The surface covered by this nanobody combines several helices, a short strand and the loops around them, and offers nonpolar patches alongside charged and polar groups. It belongs to a cytochrome c domain-containing protein from Betaproteobacteria. All structures and effects described here come from a structural model, and are plausible predictions that no experiment has checked.

Target sequence: MKRLFSQGLFAALALCAFSTSYAASSPEVEALVKEGHRLFTTEKFNGNGRVCETCHVAGGKTAGHLPNGKPMPSLMNAAAVFPRVRHGQVTSLEDQVRKCVGGAIEGTPPEYGSKELGALSVYITSLSEGKAIELGGTPQ

Starting nanobody: QVQLQESGGGLVQAGGSLRLSCAVSGISIGLRTMYWYRQAPGKQRELVAIINAGDLIKYADSAKGRFTISRDNTKNTVYLQMDNLKPEDTAVYYCNAIIESKQYWGQGTQVTVSS

The two are predicted to dock like this:
């Protein structure tokens, strides 16, 4: 069986090797997701001791809470609702991350274009991977 | 000064393909989120695709499966490959960046899909 298919089936080999049709994320993307998750759970941004996960529990995968204890939605669809427009003001996901760092964490927001902000943005986006853009939608 | 310049639009028959380019100057597009929007005649500008710092991608439902956003950081250029075009894809297409809640737009490139 194997021997027969190997010889006759070769052709498959070359095509498979090339088509790598699997849309697996690149090693670079996976590294950014992992780094973003690490920052989400551990980075204090020289602030008041909070990290992103202090309020966005379970890596942001479940409903969380504001510092005052009030509930808030999970991040499971959050990236899909950005960019968001409210009162004529546009807010990107990066803008929102920086606002949360400066606000709830009282820390130093990572710079636009930095690996830190990029990795956090990539991590949060990965929680909505495969979902369509849903401007004005509600995070879960 | 941030500048975005789209190109690659034109007239194409339904079922055809076009590749749009957005050349960016004044900022590096690496590790930044970039956007494609479109505006059809008489309609509001609508978001079509997002590509973030890690090349994670999100599409509007209307674009999913037919359009592909990508970028080349060495050329500082964002692309929108549009396949299986339909008359309802007729619009001016814009690339966009958002920095500190300020939007930067290109001049747009016209895409016209004939039946």

Residues are numbered sequentially along each chain, without an antibody numbering scheme. The binder's CDR1 meets target P83, E94, G113 and K115. Its CDR2 lies against the helix bearing target G118, V122 and T125, and its CDR3 reaches target V90, D95 and Y112. All mutations are in the binder, and each candidate is built on and compared with the incumbent, the best design so far.

The first candidate, A53G with G54Y, is predicted to bind far worse. In the incumbent, binder A53 rests against target G118, while binder G54 only grazes target V29, L32 and V122. The candidate has no reliable placement on the target, so its contacts are unknown. Removing a methyl group and adding a large ring next door could each disturb the fit of CDR2 against the helix.

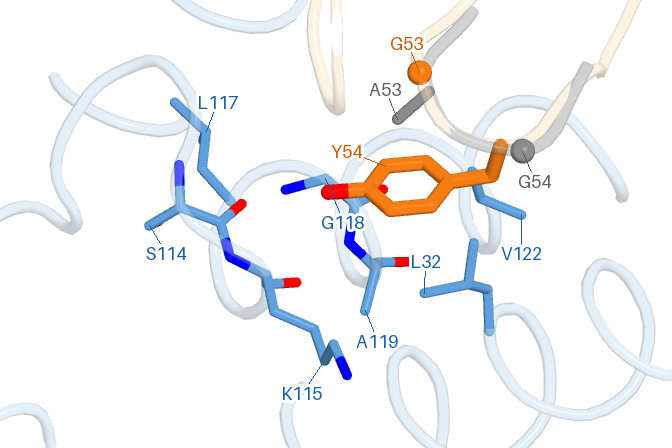
A53G and G54Y laid onto the incumbent's pose near target L32, G118 and V122, with old side chains gray, new ones orange and target residues blue. Only one of the repeated predictions is pictured each time, with dashes for its possible hydrogen bonds; the text counts only contacts that most of the models share.

With G54L, L56N and I98S, predicted affinity is much lower, and the model settles on no binding mode. Binder L56 normally lies against target V29, V122, T125 and S126, and binder I98 against target P83, V90 and S92. Small polar side chains probably cover these partly nonpolar patches poorly, although the leucine at position 54 may share the blame.

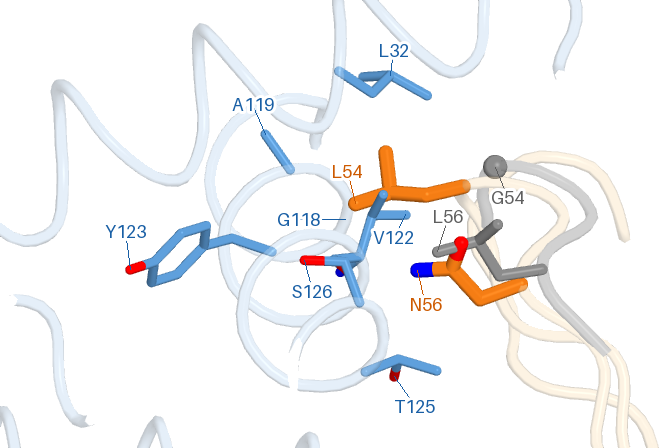
G54L and L56N laid onto the incumbent's pose beside target L32, V122, T125 and S126.

The pair G54D and I99K is strongly disfavored by the calculation. The aspartate would bring a charge near target V29, L32 and V122, and the lysine replaces an isoleucine that leans on target Y112. Charged groups are costly to strip of water in such surroundings, which may explain why no dependable complex emerges.

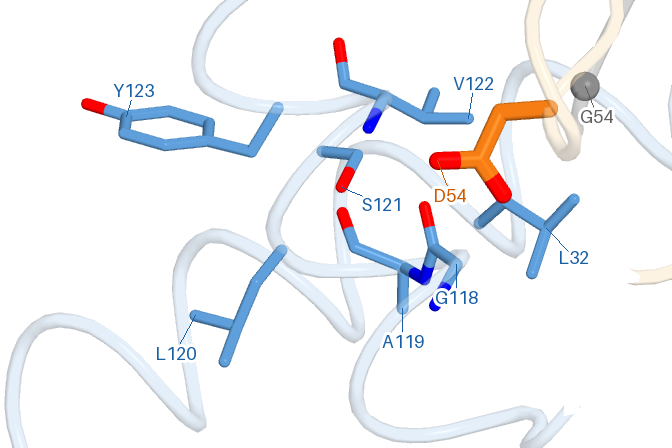
G54D laid onto the incumbent's pose among target L32, G118 and V122.

Combining L31P with Y59F is predicted to be highly deleterious, and leaves the binder's position uncertain. Binder L31 had been in contact with target K115, whereas binder Y59 only brushed target A132 and I133. Proline shortens the side chain and restricts the CDR1 backbone, so it seems a likelier cause than the loss of a peripheral hydroxyl, but the two are not tested apart.

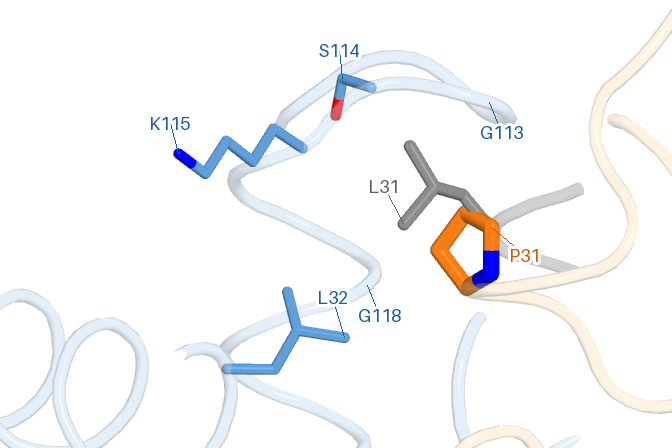
L31P with target G113, S114 and K115.

A candidate carrying T33N, G54F and I99V is predicted to bind much worse, again without a trustworthy arrangement. It alters the threonine that hydrogen-bonds to target E94, puts a ring in place of the CDR2 glycine, and trims the side chain against target Y112. Asparagine can donate hydrogen bonds too, but its different reach may not suit the glutamate.

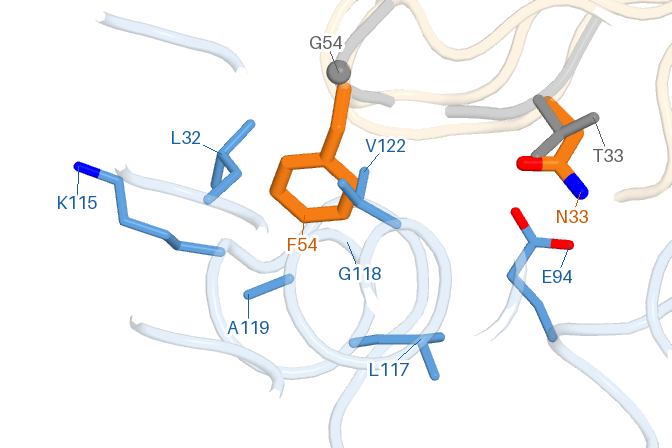
T33N and G54F laid onto the incumbent's pose, with target E94, L32 and V122.

Together, R32K, A53P and Y59K are predicted to be neutral. Where binder R32 touched target G113, the lysine forms a salt bridge with target E94. The proline keeps alanine's contact with target G118, and position 59 stays at the fringe, near target I133. Binder S101 gains contact with target Q89 but loses its side-chain hydrogen bond to target D95, and binder N52 loses its bond to target T125. Gains and losses may simply cancel, and the starting design remains the incumbent.

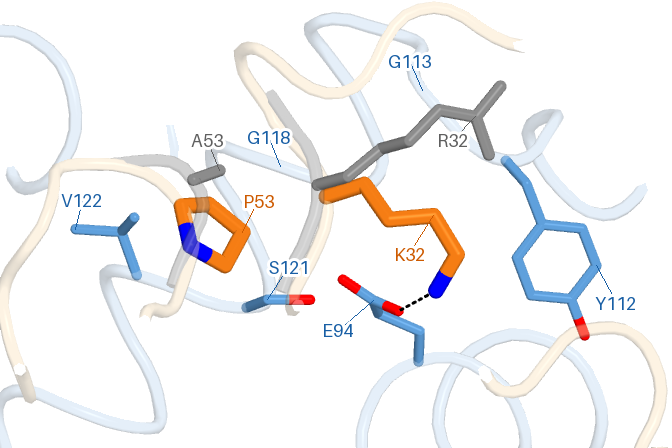
R32K and A53P with target E94, G113 and G118.

The calculation heavily disfavors N52D, A53F and K58E in combination. The binder adopts a different pose, in which the phenylalanine meets target K99, C100, G103 and A104 instead of G118. Binder D52 has no stable partner, whereas the asparagine bonded to target T125. Position 58 leaves the neighborhood of target A79, T125 and I133 and merely skims target N68. The site facing G118 accepts alanine or proline but may be too shallow for a ring, and the added negative charges could also contribute.

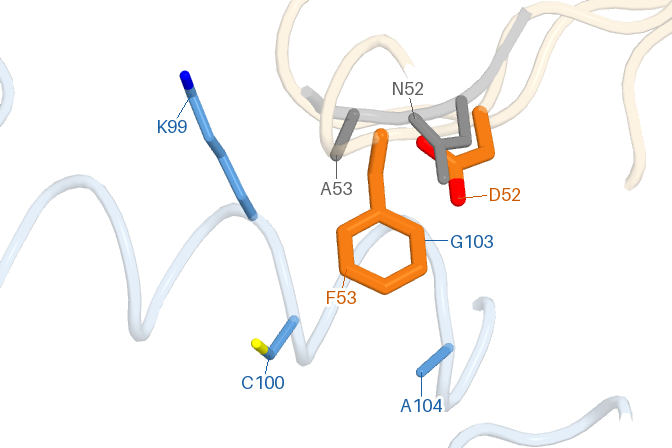
N52D and A53F, with the earlier binder laid onto the candidate's pose, beside target K99, C100, G103 and A104.

For G54L, K58I and Y59F, predicted affinity falls sharply and no clear docking is found. All three original residues touch the target only lightly, so lost contacts explain little. The glycine may matter for the shape of CDR2, and a branched isoleucine may be a poor substitute for a flexible lysine near target T125, S128 and K131.

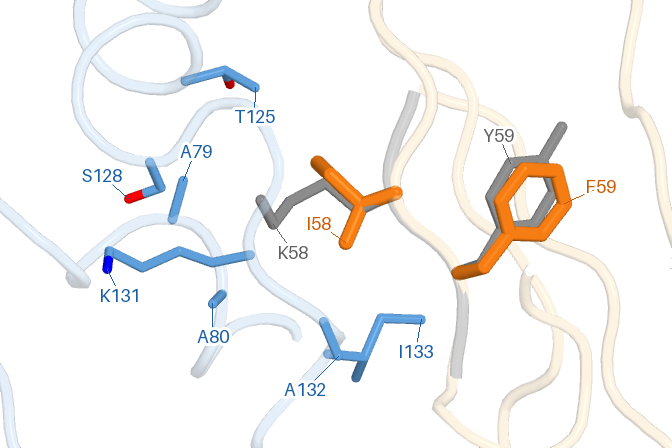
K58I and Y59F laid onto the incumbent's pose near target A79, T125, K131 and I133.

Y35R with K58G is also predicted to bind far worse, and the model cannot place the candidate with any certainty. Binder Y35 lies against target P83, a common and favorable pairing of aromatic and proline rings. Arginine would put a charge there, while glycine at position 58 removes a side chain and may loosen the backbone. Either change could be responsible.

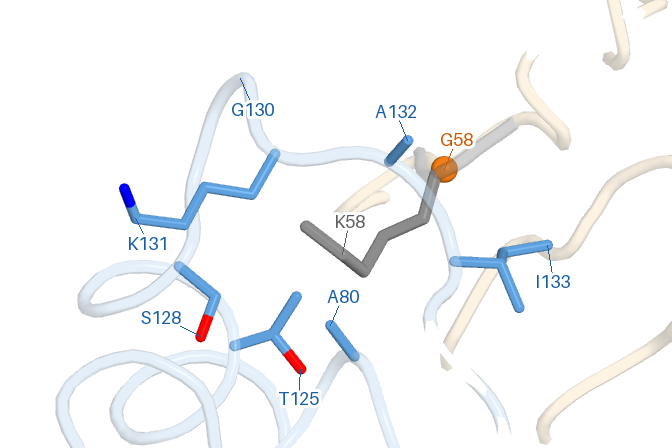
K58G laid onto the incumbent's pose near target T125, S128 and I133.

The combination of L56V and Y59N is predicted to bind better. Valine withdraws from the patch that leucine covered, keeping only light contact with target V29 and T125, and the asparagine just brushes target I133. These contacts do not explain the gain. The candidate becomes the incumbent, and both mutations carry forward.

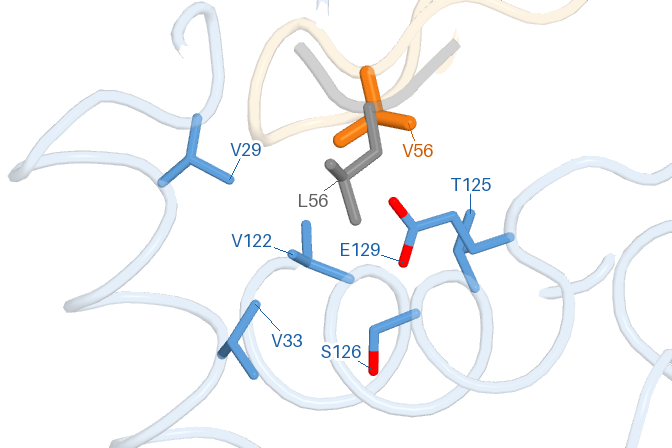
L56V facing target V29, V122 and T125.

G30V, N52G and S101D leave predicted affinity about the same. Position 30 still grazes target G113, though binder R32 loses its contact there. Binder N52, only loosely engaged with target V122 and T125 in this incumbent, gives way to a glycine with no lasting contact. At position 101, aspartate keeps the backbone hydrogen bond to target D95 but gives up serine's bonds to that residue's side chain and to the backbone of target V90. It touches target Q89 and forms a salt bridge with target K99, yet sits close to the like charge of D95, so attraction and repulsion may offset each other. The incumbent stays.

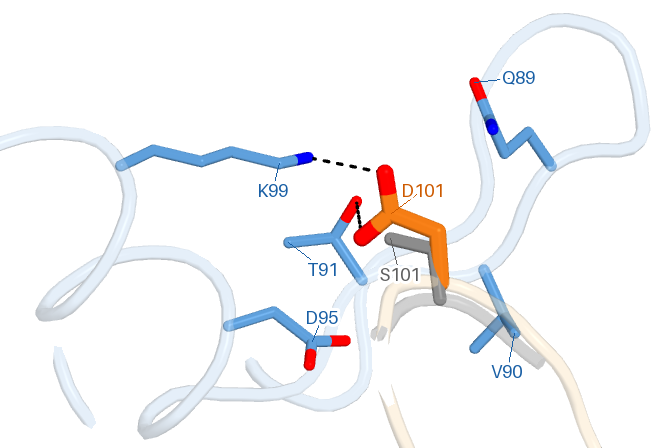
S101D among target Q89, V90, D95 and K99.

The calculation strongly disfavors I98L with S101A. Leucine shifts away from target P83 and lies along target V90, T91 and S92. Alanine retains the backbone bond to target D95 but cannot make serine's side-chain hydrogen bonds. Although both mutations look conservative, CDR3 probably depends on the shape of the isoleucine, on a polar group at position 101, or on both.

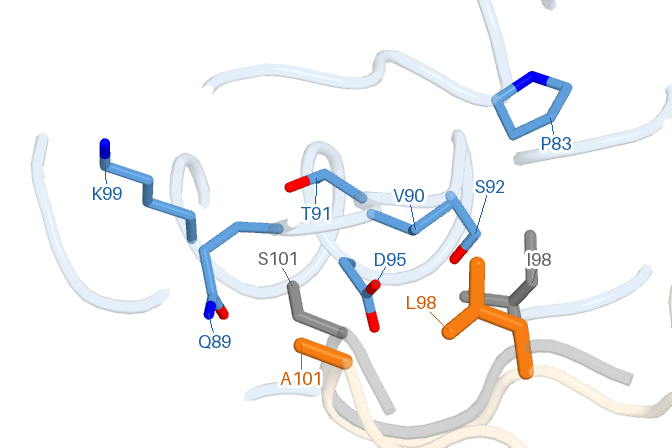
I98L and S101A with target P83, V90, S92 and D95.

Y35L, V56I and I99V are jointly predicted to be very deleterious. The leucine still meets target P83, and the isoleucine at position 56 makes firmer contact with target T125. The valine, however, no longer reaches target Y112 and only skims target D95. Binder L31 also lets go of target K115, and binder R32 of target Y112 and G113. The shorter side chain at position 99 may leave this edge of the interface unsupported, though the smaller residue at position 35 could also matter.

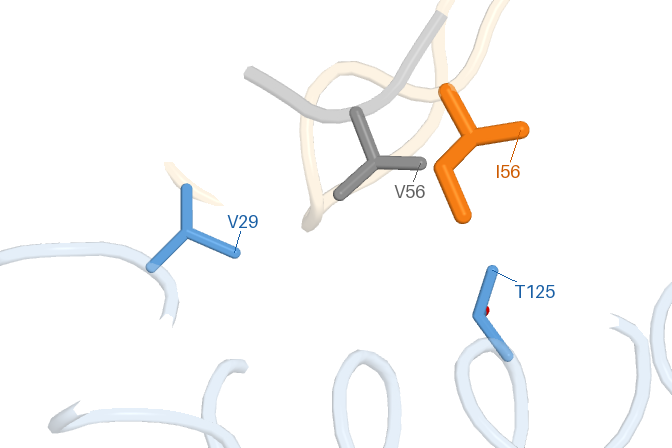
V56I beside target V29 and T125.

With V56L, K58R and S101Q, predicted affinity is higher. The restored leucine rests against target V29 and T125. Arginine trades lysine's contact with target I133 for contact with target A79, including a hydrogen bond to its backbone. Glutamine loses serine's side-chain bond to target D95, but keeps the backbone bond to D95 and the bond to the backbone of target V90. It also lies along target Q89, V90 and D95 and hydrogen-bonds to target T91 and K99. A long, neutral amide seems well suited to a site holding both charges, though its share of the gain is not isolated. All three mutations pass into the new incumbent.

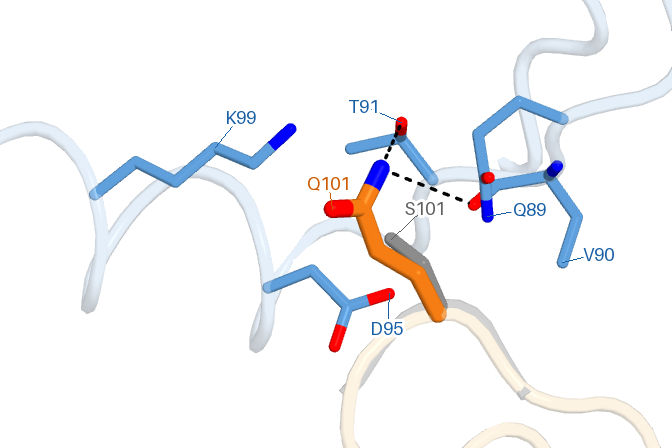
S101Q with target Q89, V90, T91, D95 and K99.

The set N52R, I57A and N59Y is favored by the calculation. Asparagine at position 52 hydrogen-bonds to target T125 in the incumbent. Arginine keeps that bond, extends along target L93 and T125, and forms a salt bridge with target E94. Position 57 has no persistent contact before or after, and the returning tyrosine gives up a backbone hydrogen bond between binder N59 and target I133. Binder L56 regains target V122, while binder R58 moves from target A79 to T125. The arginine at position 52 is the most plausible source of the gain, and the whole candidate takes over as incumbent.

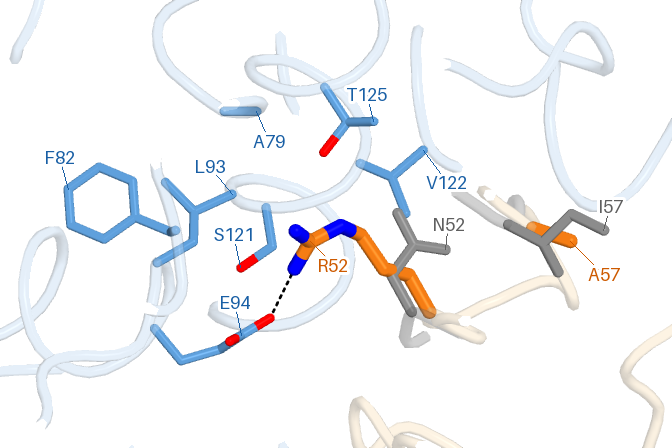
N52R and I57A, with target L93, E94 and T125.

G54Y with I98F is predicted to bind much worse. The tyrosine makes real contact with target E28 and L32, which glycine only grazed, and the phenylalanine keeps isoleucine's partners, target P83, V90 and S92. Nearby, however, binder I99 loses target Y112, binder E100 loses its backbone bond to target D95, and binder Q101 no longer lies against target Q89. The added bulk at either position may lever CDR3 out of place.

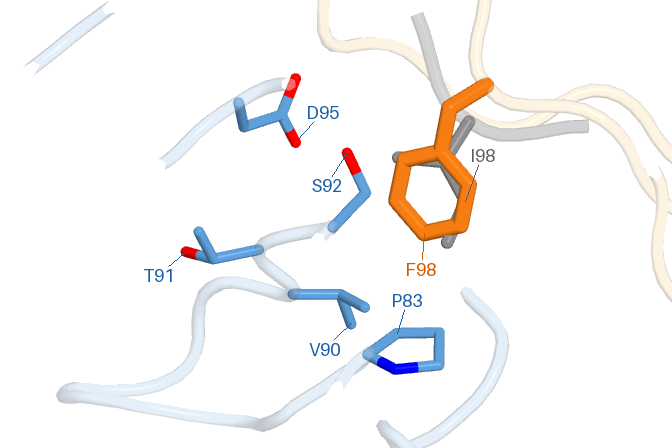
I98F against target P83, V90 and S92.

The best design overall is therefore the incumbent obtained with N52R, I57A and N59Y. It is predicted to bind far better than the start, with a confidently modelled interface. Since positions 56 and 59 have reverted, its net mutations are N52R, I57A, K58R and S101Q.

Final nanobody: QVQLQESGGGLVQAGGSLRLSCAVSGISIGLRTMYWYRQAPGKQRELVAIIRAGDLARYADSAKGRFTISRDNTKNTVYLQMDNLKPEDTAVYYCNAIIEQKQYWGQGTQVTVSS

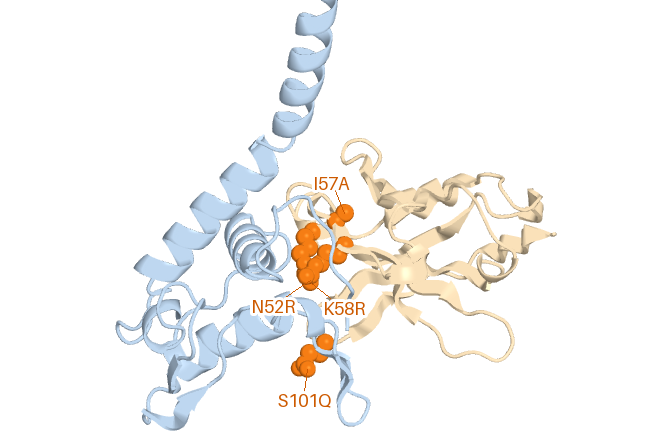
The whole final complex, with the target pale blue, the binder pale orange and the side chains that differ from the start as orange spheres.

For this target, the predictions favor a nonpolar core with long polar side chains around it. The core uses binder Y35 against target P83, binder I98 against P83 and V90, and binder I99 against Y112, with binder L31 meeting target K115 at the edge. Along the target's V122 and T125 helix, they favor a compact residue at binder position 53 and leucine or valine at 56. Target E94 is served by a hydrogen bond from binder T33 and a positive charge from binder R52, while arginine at 58 fits beside target T125. Glutamine at binder position 101 suits the mixed site of target T91, D95 and K99, next to the backbone bonds of binder E100. Binder positions 57 and 59 appear more permissive.

The predictions argue against replacing binder G54, I98, I99 or Y35, putting a ring as large as phenylalanine at 53, or removing the polar group at 101. Each of these changes appears only in candidates predicted to bind far worse, although always alongside other mutations, so the warnings are firmest where they recur, above all for the glycine at position 54.